# Side-chain changes in a minibinder against a Phytophthora bZIP transcription factor

The target is a bZIP transcription factor from Phytophthora, possibly a single domain of it.

Target sequence: MALNVTDGNLRGVEALLENWRVFSLSFDNVHVELEHLHKAAEGSLIATTTTSVTISENTLQRLFPHLNSDGKGGVEGGEWSDLAKKLLGQCLVMRGSVRFDWDGTMERVVDMFSQLDMLSPMLRVLGSLEDVSFVFEKALISPDGRLNLHVEGGFRSNIRSR

Starting binder sequence: SKKEEKKKLKEEFKKLVDIFLEIVDELFKLLSSDDDDDDDEEKKKKYRKLMKQLQKTLNMLLKVFKKIVKLQ

Backbone model:
Amino acid sequence: MALNVTDGNLRGVEALLENWRVFSLSFDNVHVELEHLHKAAEGSLIATTTTSVTISENTLQRLFPHLNSDGKGGVEGGEWSDLAKKLLGQCLVMRGSVRFDWDGTMERVVDMFSQLDMLSPMLRVLGSLEDVSFVFEKALISPDGRLNLHVEGGFRSNIRSR
Amino acid sequence: SKKEEKKKLKEEFKKLVDIFLEIVDELFKLLSSDDDDDDDEEKKKKYRKLMKQLQKTLNMLLKVFKKIVKLQ
Repeated sequence: MALNVTDGNLRGVEALLENWRVFSLSFDNVHVELEHLHKAAEGSLIATTTTSVTISENTLQRLFPHLNSDGKGGVEGGEWSDLAKKLLGQCLVMRGSVRFDWDGTMERVVDMFSQLDMLSPMLRVLGSLEDVSFVFEKALISPDGRLNLHVEGGFRSNIRSR
Repeated sequence: SKKEEKKKLKEEFKKLVDIFLEIVDELFKLLSSDDDDDDDEEKKKKYRKLMKQLQKTLNMLLKVFKKIVKLQ
């Protein structure tokens, strides 16, 4: 069975692999717990998840390069902002869900849609919506945990899907 | 070579994704059958077994993925 996962021009297993690769390179101590699966509306199954990550220097360099004064995650030196220093070493515990869509004719899962709540734990660490807004404004990850990358091998480009 | 090892790990990853989705298929079938039979202890046992297998497979996916990352 092939899962159709769409993220810009990537599909299926290759899209999943690329998203997990970038996620794993960016965070330390990644753990995902499957809490519960339940049947939802006709043809849907929902998994509730808890995802734990630790913010590392790689996290800041890869996903929040604007929090360094060089705007490039420290590639050219620069200094990390007070917000970056607050984030470094923090464990983020994100609630999330995955919706699996079932095809009754094929009798198998045909689509998967996932979300993570990165906003809530980030707000808890930073203490204000203003700081959270600044952190996510130019980040390469969105508050719902989606990576905003068409990556060619680094921090150089962030191609937003149209 | 690093290129060959990375290729082997990507193949292992793809196989684990297939196993993961097969377990989700079984969970869907289990949760869709006999929706009016709320007290089926056999159904609950099968659910717990499949959830443990699903979690184990996910953990294996993450582990294989860490190996792929190390070959960067």

All structures and binding effects described here are computed predictions that remain to be tested by experiment.

## Candidate 1

Binder Lys14 changes to His and Leu54 to Phe. This candidate is predicted to bind far worse than the parent, meaning the best design so far, here the starting sequence. In helix 1, His14 loses the lysine's contact with target Val13. In helix 2, Phe54 stays against target Leu34 and also reaches Phe100, so an added hydrophobic contact does not ensure a gain. Neither change is kept.

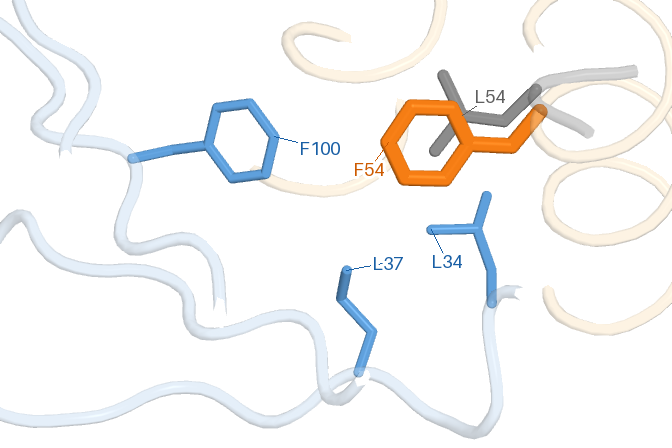
Leu54 to Phe, with the old side chain gray, the new one orange, and target Leu34, Leu37 and Phe100 blue. Throughout, dashed lines are the polar contacts of just the one model drawn; a bond that most other predictions lack is treated as absent in the text.

## Candidate 2

With Asp18 changed to Lys and Leu54 to Tyr, predicted affinity is much lower than the parent's. Neither residue at position 18 contacts the target steadily. Tyr54 meets target Leu34 and Phe100, but binder Leu58 loses target Leu34 and binder Phe65 loses target Ser24. The bulky ring may displace helix 2.

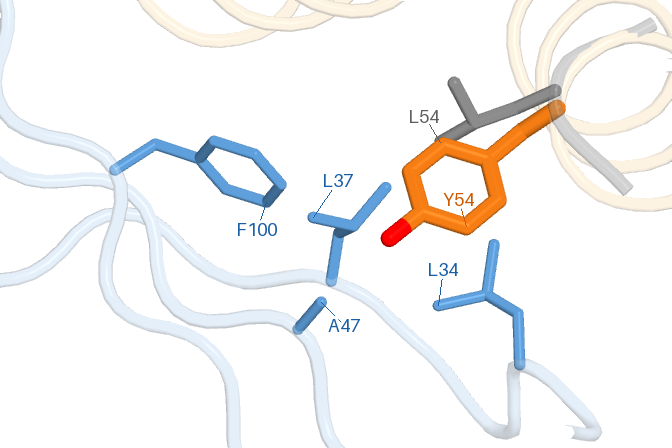
Leu54 to Tyr beside target Leu34, Leu37, Ala47 and Phe100.

## Candidate 3

Changing Asp18 to Glu and Leu54 to Phe also lowers predicted affinity sharply. Glu18 has no steady partner, Phe54 touches target Leu34 and Phe100, and binder Phe65 parts from target Ser24. An aromatic residue at position 54 accompanies a large loss with each companion change, which suggests that the site suits a smaller side chain.

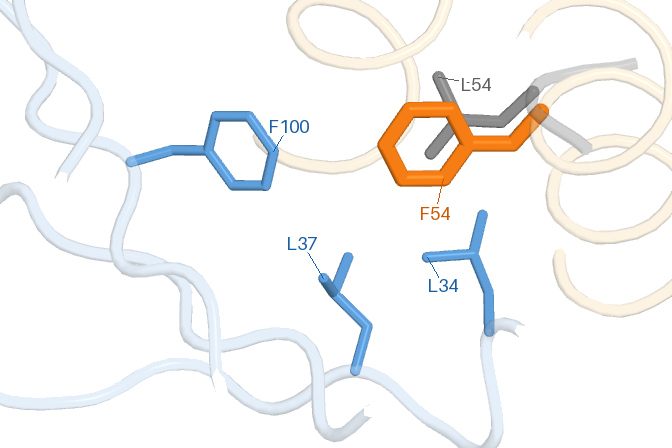
Leu54 to Phe with target Leu34, Leu37 and Phe100.

## Candidate 4

Phe13 to Tyr, together with Leu31 to Pro, leaves predicted affinity about the same, and the parent stays. Phe13 lies against target Val13, Leu16 and Leu17, whereas Tyr13 only grazes Leu17. Pro31 gives up the contact with target His38. New contacts along helix 1 may compensate, as binder Val17, Leu21 and Phe28 reach target Leu17, Val13 and Phe100, respectively.

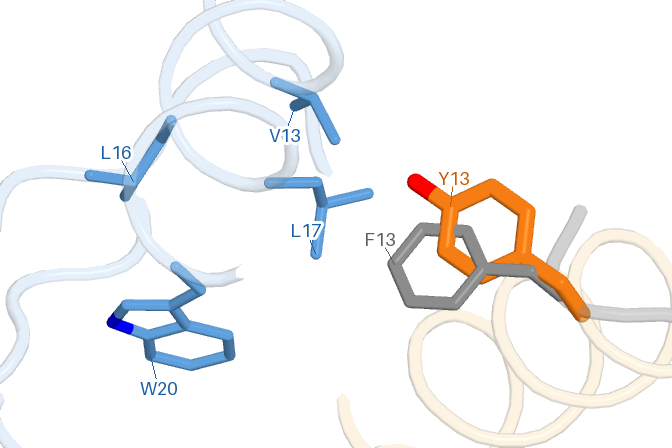
Phe13 to Tyr near target Val13, Leu16, Leu17 and Trp20.

## Candidate 5

The candidate carrying Phe20 to Val and Val24 to Ala is predicted to bind worse. Val20 scarcely reaches target Phe100, on which the original ring rests, and Ala24 keeps target Phe100 but loses Val109. Binder Phe28 gains target Lys39. Shrinking both side chains probably leaves the hydrophobic patch around target Phe100 poorly covered.

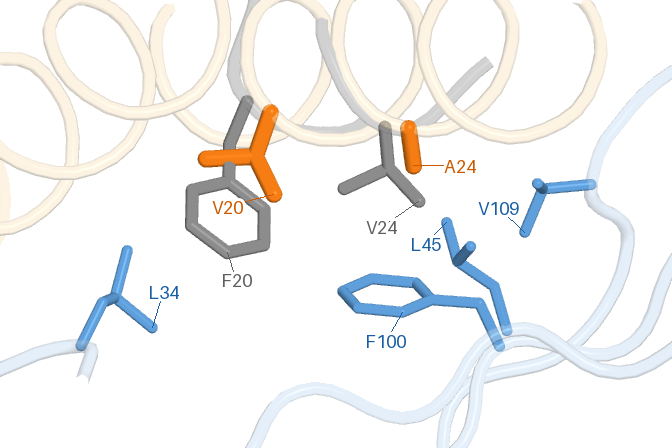
Phe20 to Val and Val24 to Ala with target Leu34, Leu45, Phe100 and Val109.

## Candidate 6

Phe20 changes to Met and Tyr47 to Phe, and predicted affinity is far lower. Met20 contacts target Met112 in place of Phe100. Lacking the tyrosine hydroxyl, Phe47 in helix 2 cannot hydrogen bond to the backbone of target Leu37 and only brushes that residue. Either loss could account for the result.

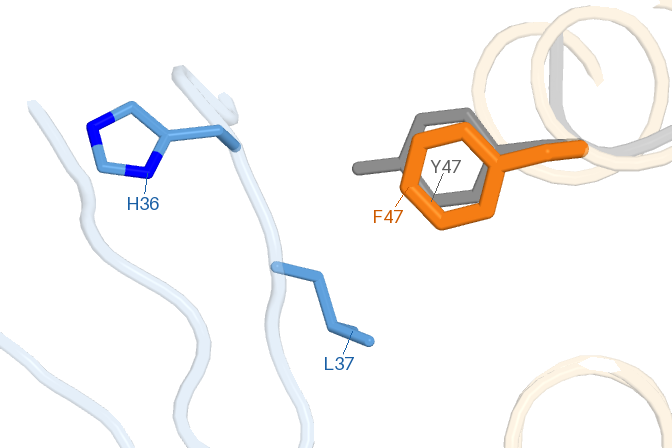
Tyr47 to Phe beside target His36 and Leu37.

## Candidate 7

With Val24 changed to Phe and Leu31 to Met, the design is predicted to bind much worse. Phe24 retains target Phe100 and Val109, Met31 adds target Leu37 and Leu45 to the His38 contact, and binder Leu21 gains target Val13. However, binder Phe20 loses target Phe100, and binder Phe65 loses target Ser24. The new ring may crowd Phe20, one helical turn away.

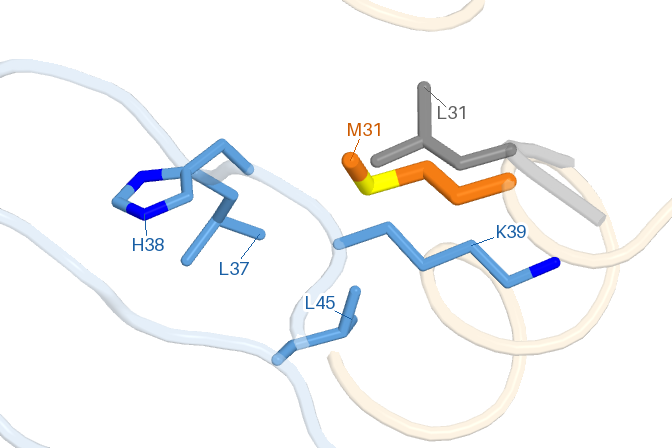
Leu31 to Met among target Leu37, His38, Lys39 and Leu45.

## Candidate 8

Combining Val24 to Phe with Gln55 to Asn gives lower predicted affinity. Phe24 adds target Leu45 and Trp102 to its partners, but binder Phe20 again loses target Phe100, consistent with crowding. Binder Asp25 loses both target Arg108 and its hydrogen bond to the Val109 backbone. In helix 2, Gln55 hydrogen bonds to the backbone of target Val32 and Leu34, while the shorter Asn55 bonds to Glu33 and the Leu34 backbone.

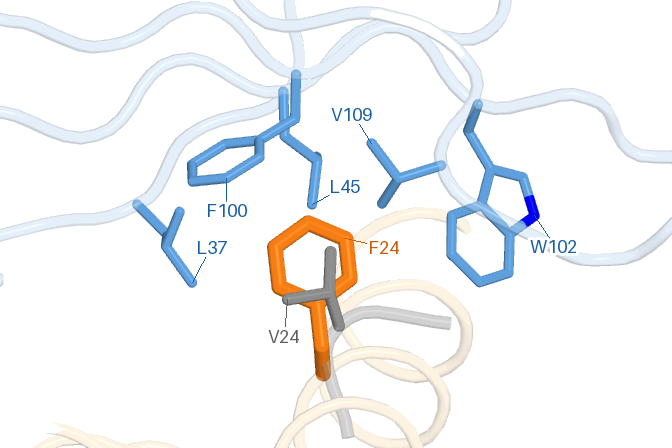
Val24 to Phe with target Leu37, Leu45, Phe100, Trp102 and Val109.

## Candidate 9

Tyr47 to Arg and Gln55 to Asn yield a design predicted to bind far worse. Arg47 makes no stable contact, so the bond to the target Leu37 backbone disappears, and binder Met51 loses target His36. Asn55 behaves as in candidate 8. A new hydrogen bond from binder Asn59 to the target Val32 backbone and a salt bridge from binder Lys66 to target Asp28 apparently do not compensate.

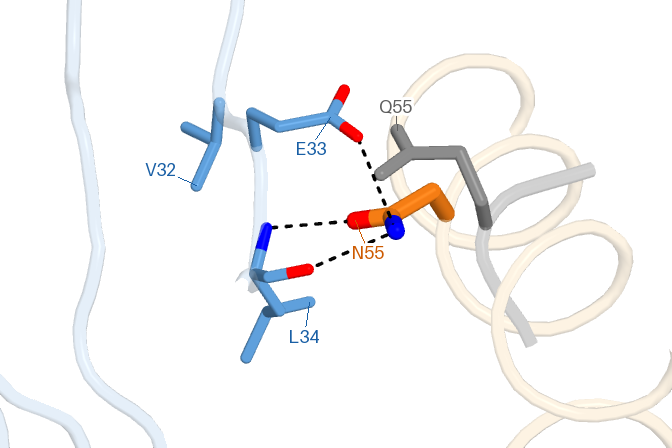
Gln55 to Asn alongside target Val32, Glu33 and Leu34.

## Candidate 10

When Phe28 changes to Leu and Leu54 to Thr, predicted affinity is much lower. In the parent, Phe28 sits against target Gly43, Ser44, Leu45 and Trp102, and Leu54 against target Leu34. The candidate cannot be placed reliably on the target, so its contacts are unknown. Reduced hydrophobic surface on both helices is a plausible cause.

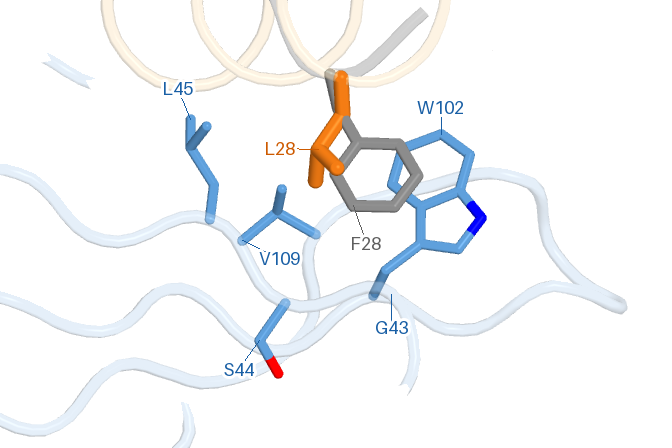
Phe28 to Leu with target Gly43, Ser44, Leu45, Trp102 and Val109.

## Candidate 11

Phe28 changes to Trp and Ser32 to Arg. The candidate is predicted to bind about as well as the parent, which is retained. Trp28 keeps target Gly43, Leu45 and Trp102 but not Ser44, and Arg32, like the serine, only skims target Lys39. Binder Leu31 shifts from target His38 to Leu45. Position 28 appears to have room for a larger ring.

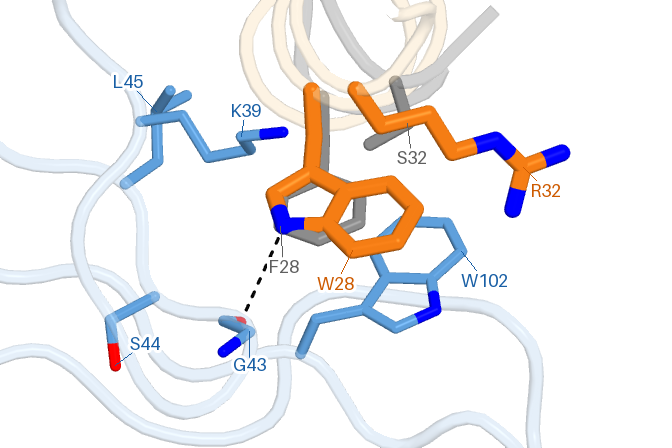
Phe28 to Trp and Ser32 to Arg near target Lys39, Gly43, Ser44, Leu45 and Trp102.

## Candidate 12

Ser32 to Ala, paired with Leu54 to Thr, lowers predicted affinity greatly. Position 32 remains at the fringe of target Lys39 and position 54 still touches target Leu34, while binder Leu31 loses target His38. These small differences do not explain so large a drop, although threonine may be too short and polar for its site.

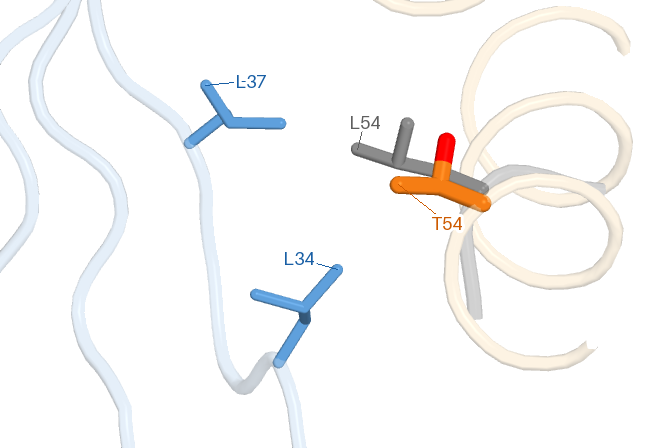
Leu54 to Thr beside target Leu34 and Leu37.

## Candidate 13

The design with Tyr47 changed to Asp and Phe65 to Tyr is predicted to bind far worse. Asp47 loses the bond to target Leu37 and finds no steady partner. Tyr65 keeps target Trp20, Arg21 and Ser24, adds Leu17, and hydrogen bonds to the backbone of Leu17 and Arg21. Binder Leu62 loses target Val32. Candidates 6 and 9 point to the removal of Tyr47 as the likelier cause.

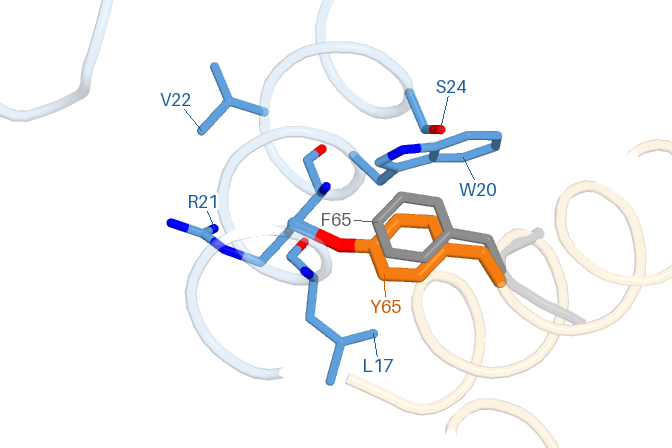
Phe65 to Tyr with target Leu17, Trp20, Arg21, Val22 and Ser24.

## Candidate 14

After Phe13 changes to His and Gln55 to Tyr, predicted affinity is much lower. No dependable bound arrangement emerges, so new contacts cannot be assigned. Histidine may be a poor match for hydrophobic target Val13, Leu16 and Leu17, and tyrosine is unlikely to reproduce the glutamine's bonds to the backbone of target Val32 and Leu34.

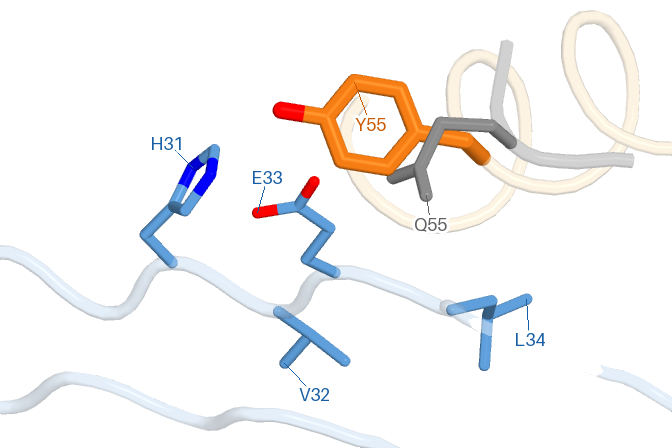
Gln55 to Tyr near target His31, Val32, Glu33 and Leu34.

## Candidate 15

Val17 changes to Phe and Phe28 to Tyr, and the candidate is predicted to bind better. Whereas Val17 hardly reaches target Val13, Phe17 lies against target Val13, Leu16 and Met112. Tyr28 keeps target Gly43, Leu45 and Trp102, exchanges Ser44 for Lys39, and hydrogen bonds to the Gly43 backbone. Fuller hydrophobic packing and the new bond could each contribute. Both changes carry forward in the new parent.

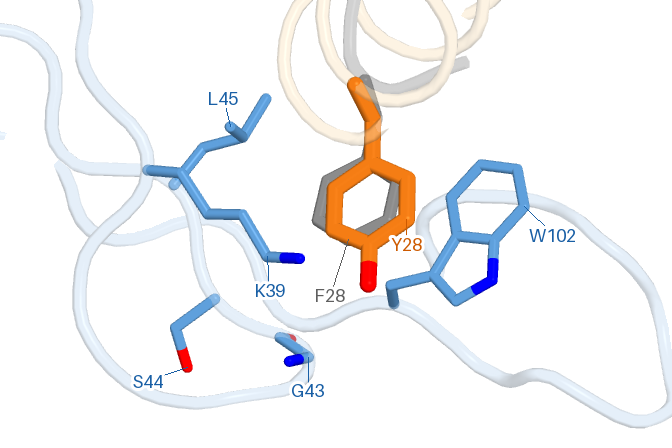
Phe28 to Tyr among target Lys39, Gly43, Ser44, Leu45 and Trp102.

## Candidate 16

With Lys10 changed to Arg and Lys29 to Arg, predicted affinity is essentially that of the new parent. Lys10 has no steady contact in this parent, and Arg10 only grazes target Leu17. Arg29 rests on target Trp102 as the lysine does. Charge is preserved and contacts change little, which fits the outcome. Neither change is kept.

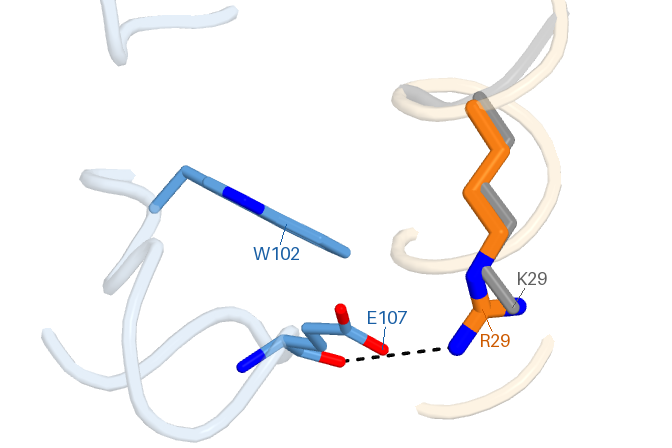
Lys29 to Arg beside target Trp102 and Glu107.

## Candidate 17

Changing Phe20 to Asn and Tyr47 to Phe gives a design predicted to bind much worse. Polar Asn20 loses target Phe100. Phe47 still lies against target Leu37 but cannot bond to its backbone. The same interactions are lost in candidate 6, and their contributions again cannot be separated.

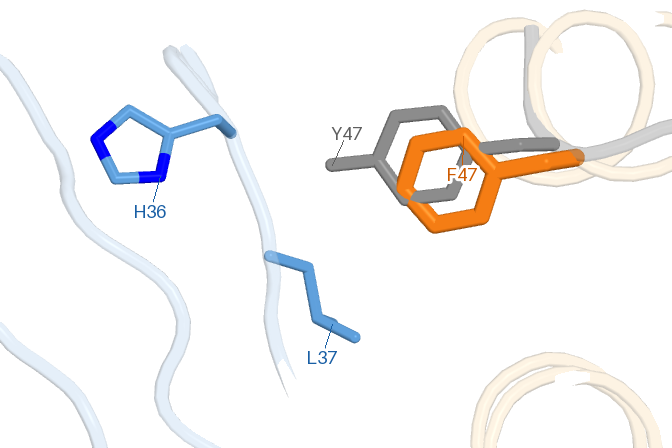
Tyr47 to Phe with target His36 and Leu37.

## Candidate 18

Lys10 to Arg, together with Leu58 to Ile, gives higher predicted affinity, and both changes are kept. Arg10 forms a salt bridge with target Glu14 and contacts Leu17. Binder Phe13 and Lys14 gain target Val13, and binder Phe17 gains target Val5. Ile58 keeps target Val32 but loses Trp20 and Leu34, and binder Leu62 also leaves Trp20. Since Arg10 accompanies no gain in candidate 16, the benefit may depend on Ile58 or on the pair.

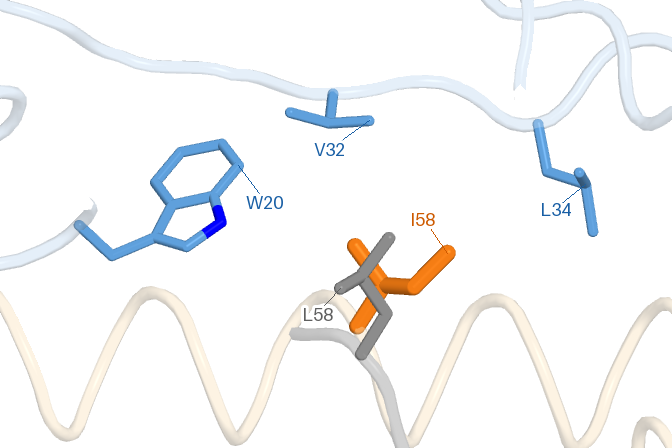
Leu58 to Ile near target Trp20, Val32 and Leu34.

## The final design and what the target favors

Candidate 18 is the best design and is predicted to bind far better than the start. It carries Lys10 to Arg, Val17 to Phe, Phe28 to Tyr and Leu58 to Ile.

Final binder sequence: SKKEEKKKLREEFKKLFDIFLEIVDELYKLLSSDDDDDDDEEKKKKYRKLMKQLQKTINMLLKVFKKIVKLQ

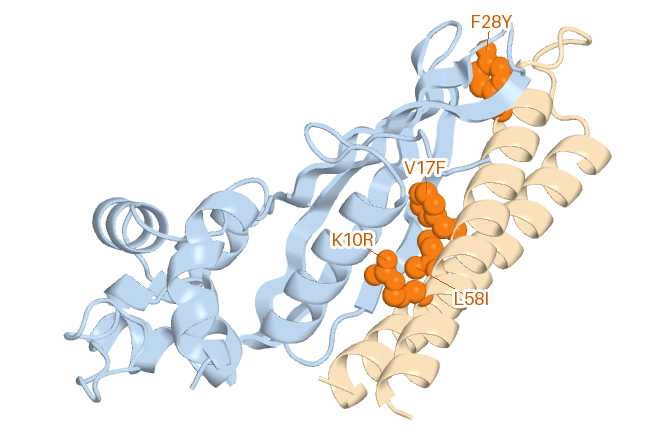
The final complex, with the target pale blue, the binder pale orange and the side chains that differ from the start as orange spheres.

Because every change is tested in a pair, preferences at single positions are inferences. On binder helix 1, the predictions favor Phe17 against target Leu16 and Met112, Phe20 and a compact Val24 over target Phe100, and an aromatic residue at position 28 beside target Trp102. Tyrosine there also bonds to the target Gly43 backbone. Toward the start of the helix, Arg10 can pair with target Glu14.

On helix 2, they favor side chains that hydrogen bond to the backbone of the target strand: Tyr47 to target Leu37, and Gln55 to target Val32 and Leu34. Medium-sized aliphatic residues suit the nearby surface, with Leu54 on target Leu34 and, in combination with Arg10, Ile58 on target Val32.

The predictions disfavor replacing binder Phe20, Tyr47 or Gln55, placing an aromatic residue or threonine at position 54, and using alanine or phenylalanine at position 24. Added bulk appears most useful where a side chain falls short of the target and can grow without dislodging its neighbors.